# Side-chain changes in a nanobody designed against CheW

The surface that this nanobody covers on its target, the chemotaxis protein CheW from Clostridia, consists mostly of β-strands, with a short helical stretch and some loop residues. It mixes aliphatic side chains with acidic and basic ones. All structures and binding effects described here come from computation, and none has been measured in a laboratory.

Target sequence: MLNQIVIFKLNDEEFCVDIMDVLEIIRMQTITKVPDVPSFVEGIINLRGTVIPIIDLKKRLKLKLTNYDDDTRIIIIKINEKSVGFIVDSVTEVLHVENGSIKEAPDIIAGIGKEYIESVVSYDDRLIINLDLEKILTENEKKEIEEM

Starting nanobody (VHH, 125 residues): EVQLVESGGRLVRTGGSLRLSCAASGYTFRAYSNGWFRQAPGKEREVVAAIYGYDGSTWYADSVKGRFTISRDNAKNTVYLQMNSLKPEDTAVYYCARFLAFDEDGEVDDDLTYWGQGTQVTVSS

In silico complex, binder last:
Amino acid sequence: MLNQIVIFKLNDEEFCVDIMDVLEIIRMQTITKVPDVPSFVEGIINLRGTVIPIIDLKKRLKLKLTNYDDDTRIIIIKINEKSVGFIVDSVTEVLHVENGSIKEAPDIIAGIGKEYIESVVSYDDRLIINLDLEKILTENEKKEIEEM
Amino acid sequence: EVQLVESGGRLVRTGGSLRLSCAASGYTFRAYSNGWFRQAPGKEREVVAAIYGYDGSTWYADSVKGRFTISRDNAKNTVYLQMNSLKPEDTAVYYCARFLAFDEDGEVDDDLTYWGQGTQVTVSS
Repeated sequence: MLNQIVIFKLNDEEFCVDIMDVLEIIRMQTITKVPDVPSFVEGIINLRGTVIPIIDLKKRLKLKLTNYDDDTRIIIIKINEKSVGFIVDSVTEVLHVENGSIKEAPDIIAGIGKEYIESVVSYDDRLIINLDLEKILTENEKKEIEEM
Repeated sequence: EVQLVESGGRLVRTGGSLRLSCAASGYTFRAYSNGWFRQAPGKEREVVAAIYGYDGSTWYADSVKGRFTISRDNAKNTVYLQMNSLKPEDTAVYYCARFLAFDEDGEVDDDLTYWGQGTQVTVSS
């Protein structure tokens, strides 16, 4: 059950994930490009001795790309026992979600297909897109990350 | 409702030891990282130590390495700071914090961080 959400931005749109899925949020670090990483992987970082593959979420969702800046963050979540980082434009707040604010997603919203979207949260006239970051990757891509 | 309640701050002599506790409630404790920050009069708040929720790893400021130890008890939702070999420079209000984003310069995103009320530690010469 969705209880608290972390709100992040891609361009001018608000997105969220369940806080229970978030391992850590970090500032941008130098991403190391490594031969043999899958093409959807931007590179890797070393976070306190753990190698974490990094995915640029706007590239993955085929959204307009902008330069990274001081607000850019990496949201680290767990996918199939591996930590994976997603680059986002900013992380702005954590909200408590009321049961009645969660709606079913339309087929397409913000140019993103329903298969990536868990739900939509309506809050104070804001429409916040709840992404299922595990669904961003195909099963084959998840296996490729596991083999890294 | 989220609560972080620090305790254990008091007056101690230089070279002494003190253990701070931070009782947490109102949220899923292991989903977050915890830290101890301190603020001396007229100074900016600075990070002292952190313990990361997802793997339990720890980080310490250079000024306290080897003297302070952060730990947590997930069954009791409690974070501890064991402070040994205390110096007058350690005098400050110590705050427990719950956070998601952190860097080693002690910068947190204010909207993503919850702070306790603080406990005073005073180290006399």

Residues are numbered sequentially along each chain, without an antibody numbering scheme. Each candidate is made from the best design so far, called the baseline, and compared with it. The first baseline is the starting nanobody, which has no reliable modelled position on CheW.

## Y52G

The first candidate replaces Y52, in the binder's CDR2 loop, with glycine. Because the baseline cannot be placed, the tyrosine has no known partners. Computed binding goes down, and the change is dropped. The candidate's position is also uncertain. Glycine removes the side chain and loosens the backbone, and either effect could be responsible.

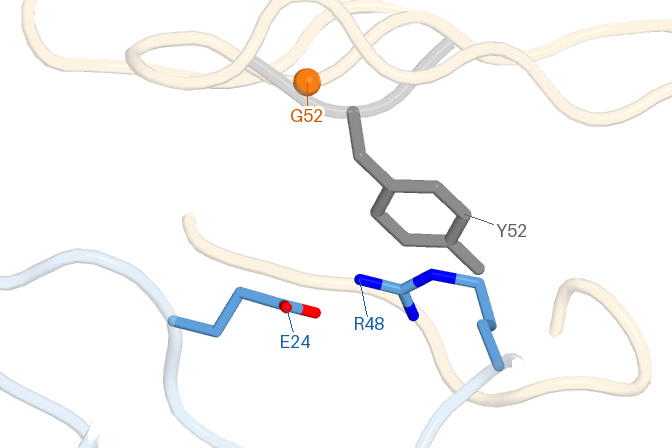
Close-up of Y52G, with the old side chain in gray, the new residue in orange, and target residues E24 and R48 in blue. Dashes in these pictures mark polar contacts in a single prediction; the text follows the consensus of the predictions, so the two can differ.

## Y52E

The same CDR2 tyrosine, still without assigned contacts, becomes glutamate. This candidate is predicted to bind more weakly, so Y52 stays. No dependable structure emerges to explain the result. Taken with the glycine variant, it suggests that neither an empty space nor an acidic group suits this position.

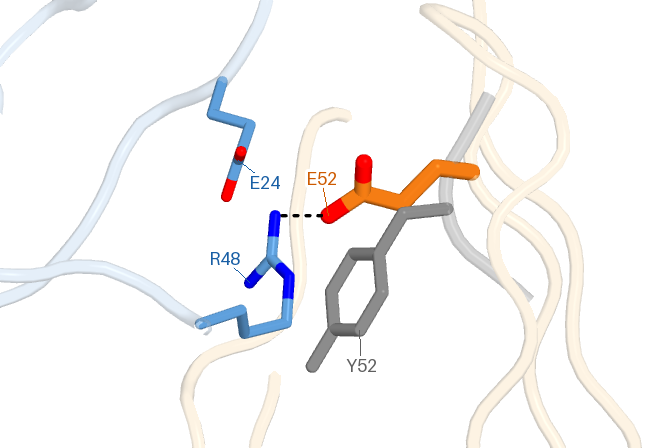
The Y52E change, shown with target residues E24 and R48.

## L112Y

In the binder's CDR3, L112, whose partners are undefined, changes to the larger, aromatic tyrosine. The candidate comes out behind in the prediction and is set aside. Its placement is unresolved, so a poor fit of the ring or its hydroxyl is only a possible cause.

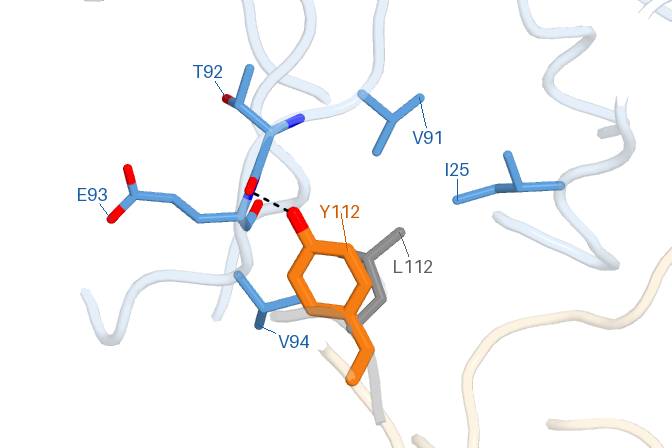
The L112Y change, shown with target residues I25, V91, T92, E93 and V94.

## A31F

This change puts a phenyl ring on A31, a small CDR1 residue of the binder with no established contacts. Computed binding is about the same, and the baseline keeps alanine. The added hydrophobic bulk does not settle the nanobody into a clear orientation.

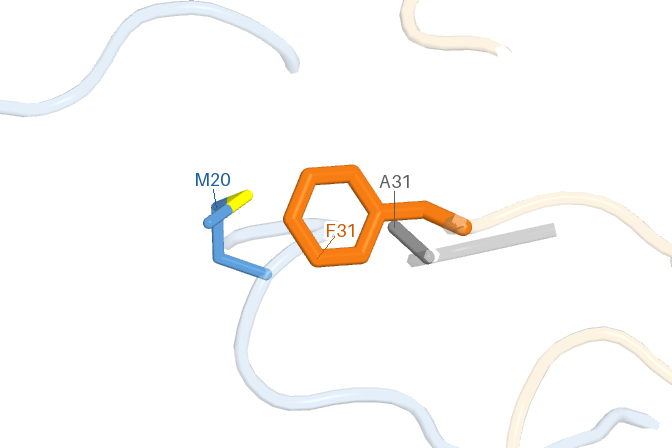
The A31F change, shown with target residue M20.

## T28R/A31L

Two CDR1 residues of the binder change together, T28 to the positively charged arginine and A31 to leucine. Neither original residue has known target partners. The pair is predicted to bind more weakly and is not kept. There is no trustworthy complex to inspect, and the loss cannot be assigned to either change alone.

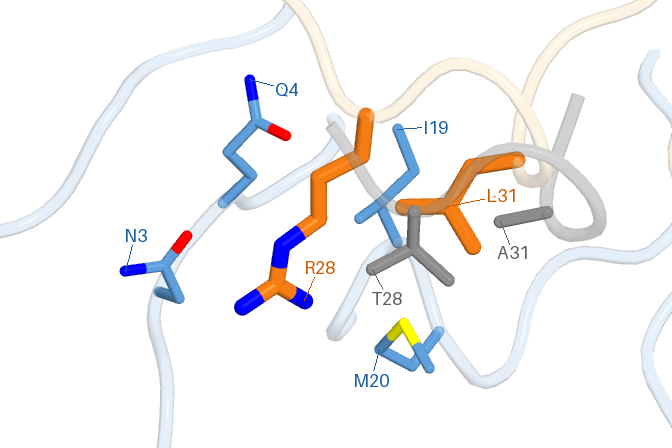
The T28R/A31L changes, shown with target residues N3, Q4, I19 and M20.

## L112T

The binder's CDR3 residue L112, its contacts still unknown, becomes the smaller and more polar threonine. Computed binding goes down, and leucine remains. The model again gives no firm placement. Since tyrosine also falls behind here, the position may prefer a medium-sized, wholly nonpolar side chain.

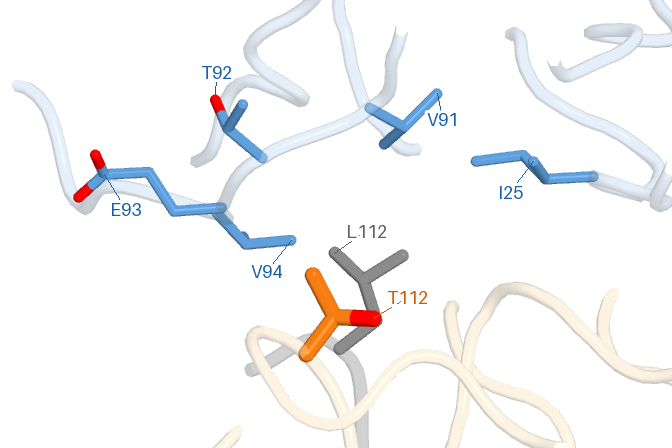
The L112T change, shown with target residues I25, V91, T92, E93 and V94.

## A101I

A101 in the binder's CDR3, which has no assignable contacts, grows into isoleucine. The candidate is predicted to bind more tightly and becomes the baseline.

The nanobody now takes a well-defined position, with its I101 resting against I25 and R27 on a target strand. The branched hydrocarbon probably reaches nonpolar surface that alanine is too short to cover, including the aliphatic stem of the arginine.

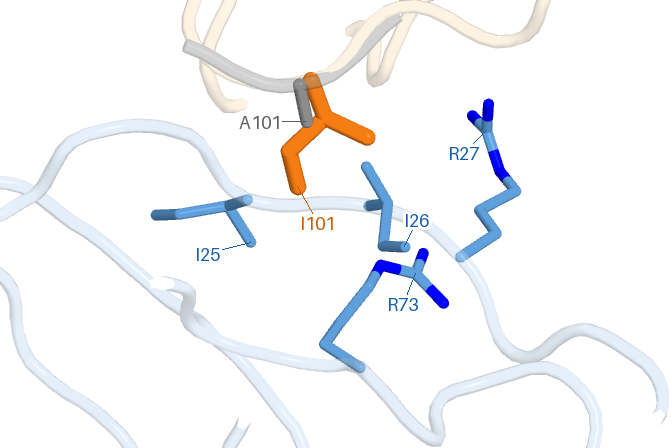
The A101I change, shown with target residues I25, I26, R27 and R73.

## L100G

The neighboring CDR3 residue, L100, lies against target I19 in the helix and target I25 in the strand. Here it becomes glycine. Computed binding goes down sharply, and the baseline retains leucine. The candidate can no longer be placed with confidence. The likely reason is the loss of a hydrophobic anchor, perhaps compounded by a more flexible loop.

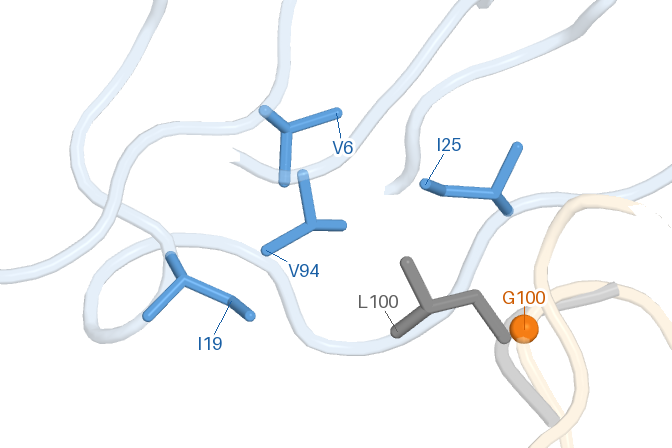
The L100G change, shown with target residues V6, I19, I25 and V94.

## T28E

T28 in the binder's CDR1, which forms a hydrogen bond with target Q4, changes to glutamate. The candidate comes out roughly level in the prediction, so threonine stays. The glutamate leans on target M20 in place of that hydrogen bond. The exchange may be an even one, or neither contact may matter much.

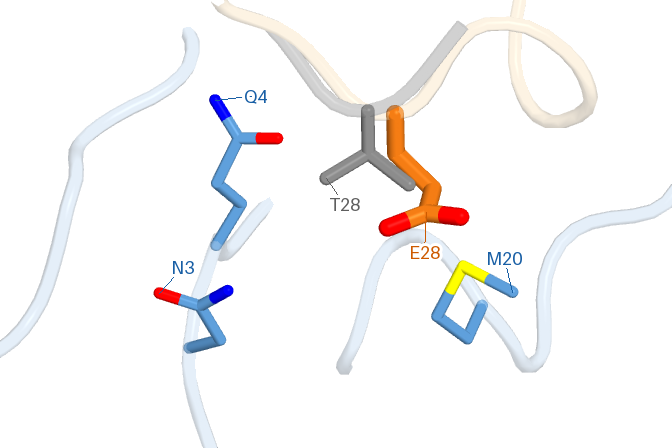
The T28E change, shown with target residues N3, Q4 and M20.

## R30W

Tryptophan replaces the binder's R30, a CDR1 residue that only grazes target M20. The candidate is predicted to bind more weakly and is discarded. Its orientation on CheW becomes uncertain. So marginal an original contact does not explain the loss, although the bulky ring or the missing charge could disturb the loop.

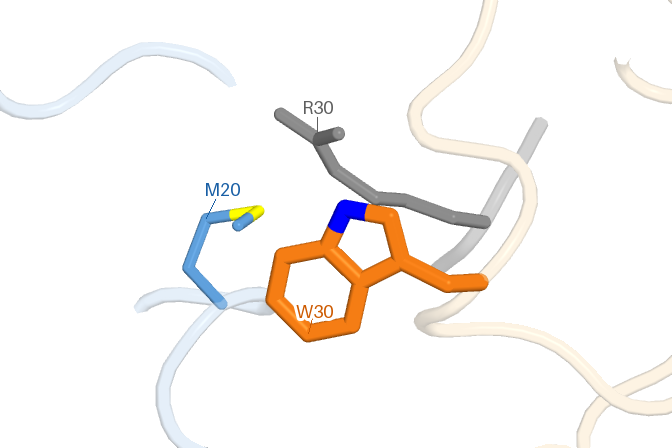
The R30W change, shown with target residue M20.

## I101F

The binder's I101, in contact with target I25 and R27, becomes phenylalanine. Computed binding is essentially unchanged, and isoleucine is retained. The ring touches the same target residues and also reaches I26. Across alanine, isoleucine and phenylalanine, this CDR3 position appears to reward a substantial hydrophobic group, with no further return from an aromatic ring.

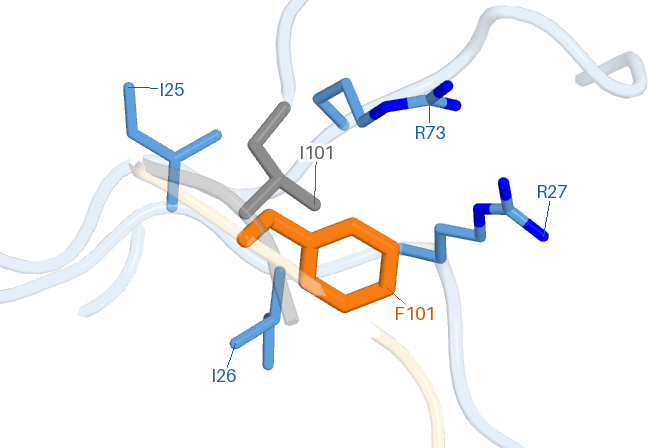
The I101F change, shown with target residues I25, I26, R27 and R73.

## Y52R/Y54F

Two tyrosines in the binder's CDR2 change at once. Y52, which lies against target R48, becomes arginine, and Y54, which lies against target L23, becomes phenylalanine. The candidate comes out far ahead in the prediction, and both changes enter the baseline.

Binder R52 still contacts target R48, despite their shared positive charge, while binder F54 covers target L23 and E24. Elsewhere, binder L100 gains contact with target V94, binder E104 approaches the similarly charged target E24, and binder T28 loses its hydrogen bond to target Q4. Better nonpolar packing may outweigh the repulsions, but this candidate alone cannot divide the credit between the changes.

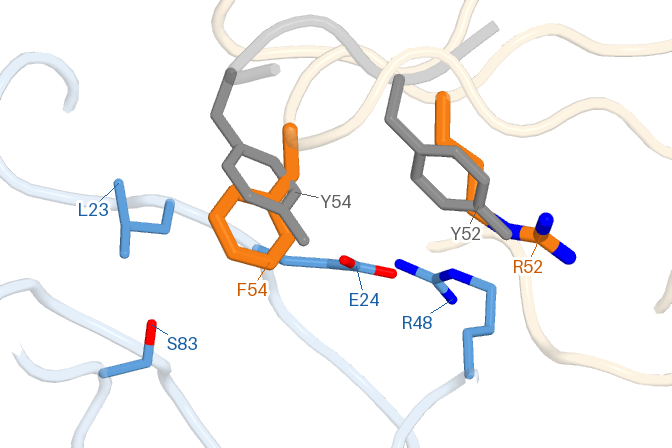
The Y52R/Y54F changes, shown with target residues L23, E24, R48 and S83.

## D103S

D103 in the binder's CDR3 forms a salt bridge with target R27 and is changed to the small, neutral serine. Computed binding goes up, and the change is carried forward.

The serine hardly reaches target R27, but binder E107 now forms a salt bridge with that arginine, and binder I101 gains contact with target I26. Removing the aspartate may let this acidic loop settle more favorably, with another carboxylate taking over the pairing.

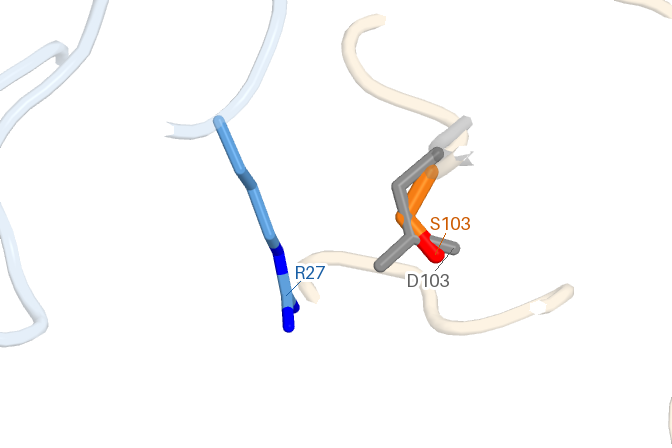
The D103S change, shown with target residue R27.

## S57R

Arginine replaces S57, a CDR2 residue of the binder that is hydrogen-bonded to target R48. The candidate is predicted to bind much more weakly, and serine stays. The nanobody adopts a different pose, in which its R57 has no consistent target partner. Plausibly, the change both removes a useful hydrogen bond and introduces a long, positive side chain that does not fit beside target R48.

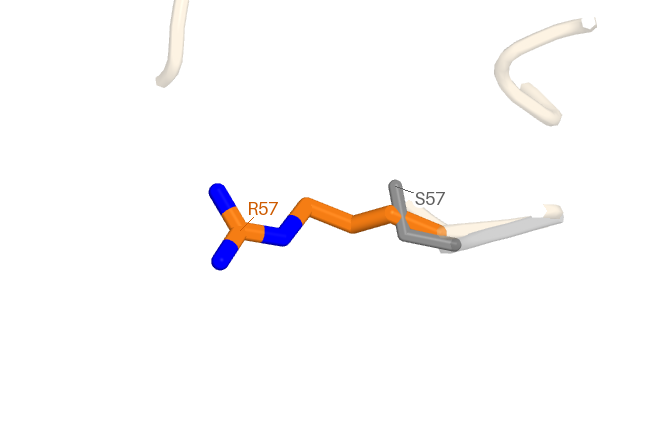
The S57R change, with the old binder laid onto the new pose and no target residue close enough to be drawn.

## R52Y

The binder's R52, which sits against the like-charged target R48, returns to tyrosine while F54 remains in CDR2. Computed binding goes down by a large margin, so the baseline keeps arginine.

The tyrosine also contacts target R48. Binder L100 trades target V94 for V6, and binder E104 loses both its packing against target R48 and its proximity to target E24. This comparison isolates R52 as important in the current background, although its direct contacts do not explain why. Its length and charge may help arrange nearby acidic groups, an inference consistent with the losses for glycine and glutamate. The separate contribution of Y54F remains unknown.

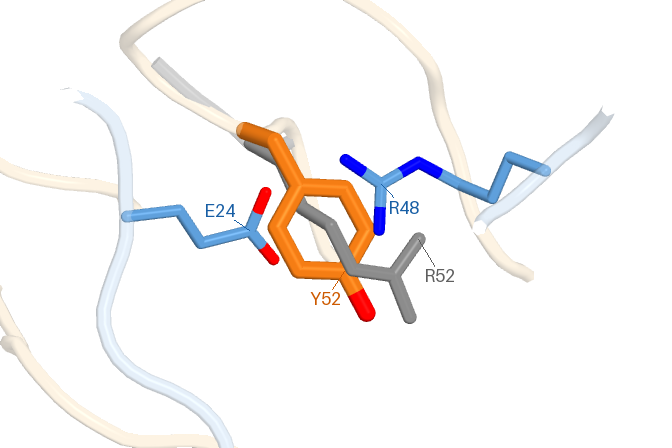
The R52Y change, shown with target residues E24 and R48.

## Y52R/Y54F/A101I/D103S

The best design overall carries these four changes. It is predicted to bind far more tightly than the starting nanobody, and its interface is modelled with confidence.

Final sequence: EVQLVESGGRLVRTGGSLRLSCAASGYTFRAYSNGWFRQAPGKEREVVAAIRGFDGSTWYADSVKGRFTISRDNAKNTVYLQMNSLKPEDTAVYYCARFLIFSEDGEVDDDLTYWGQGTQVTVSS

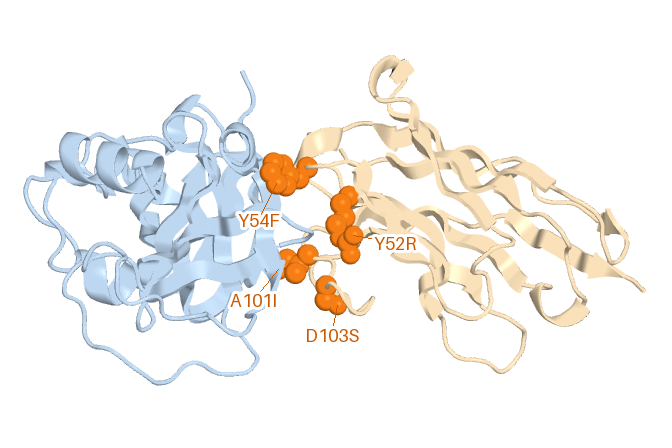
The whole final complex, with the target in pale blue, the binder in pale orange, and the side chains that differ from the start as orange spheres.

## What the predictions favor on CheW

The predictions favor hydrophobic CDR3 side chains over the target's strands. Binder L100 covers target I25 and V94, and removing its side chain is very costly. Binder I101 meets target I25, I26, R73 and V91, at a position where isoleucine outperforms alanine and phenylalanine does about as well as isoleucine. Binder L112 lies along target V91, T92 and E93. Leucine is preferred there to tyrosine or threonine, though those comparisons lack a reliable structure.

Around this core, the favored design meets the target's arginines with acidic and small polar groups. Target R27 forms salt bridges with binder E107 and D109 and a backbone hydrogen bond with binder V108, and D109 also pairs with target R73. Target R48 forms salt bridges with binder D55 and E104 and a hydrogen bond with binder S57. Charge matching alone is an incomplete guide, since serine is favored over aspartate at binder position 103, and arginine over tyrosine at position 52.

Binder F54 covers target L23 and E24, while CDR1 covers the helix, with binder A31 and Y32 on target I19 and binder T28 on target M20. No CDR1 change tried raises computed binding. The predictions argue against glycine at binder position 100, glycine or glutamate at 52, arginine at 57 and tryptophan at 30. They favor an intact hydrophobic core in CDR3, together with the binder's R52 and S57 beside target R48.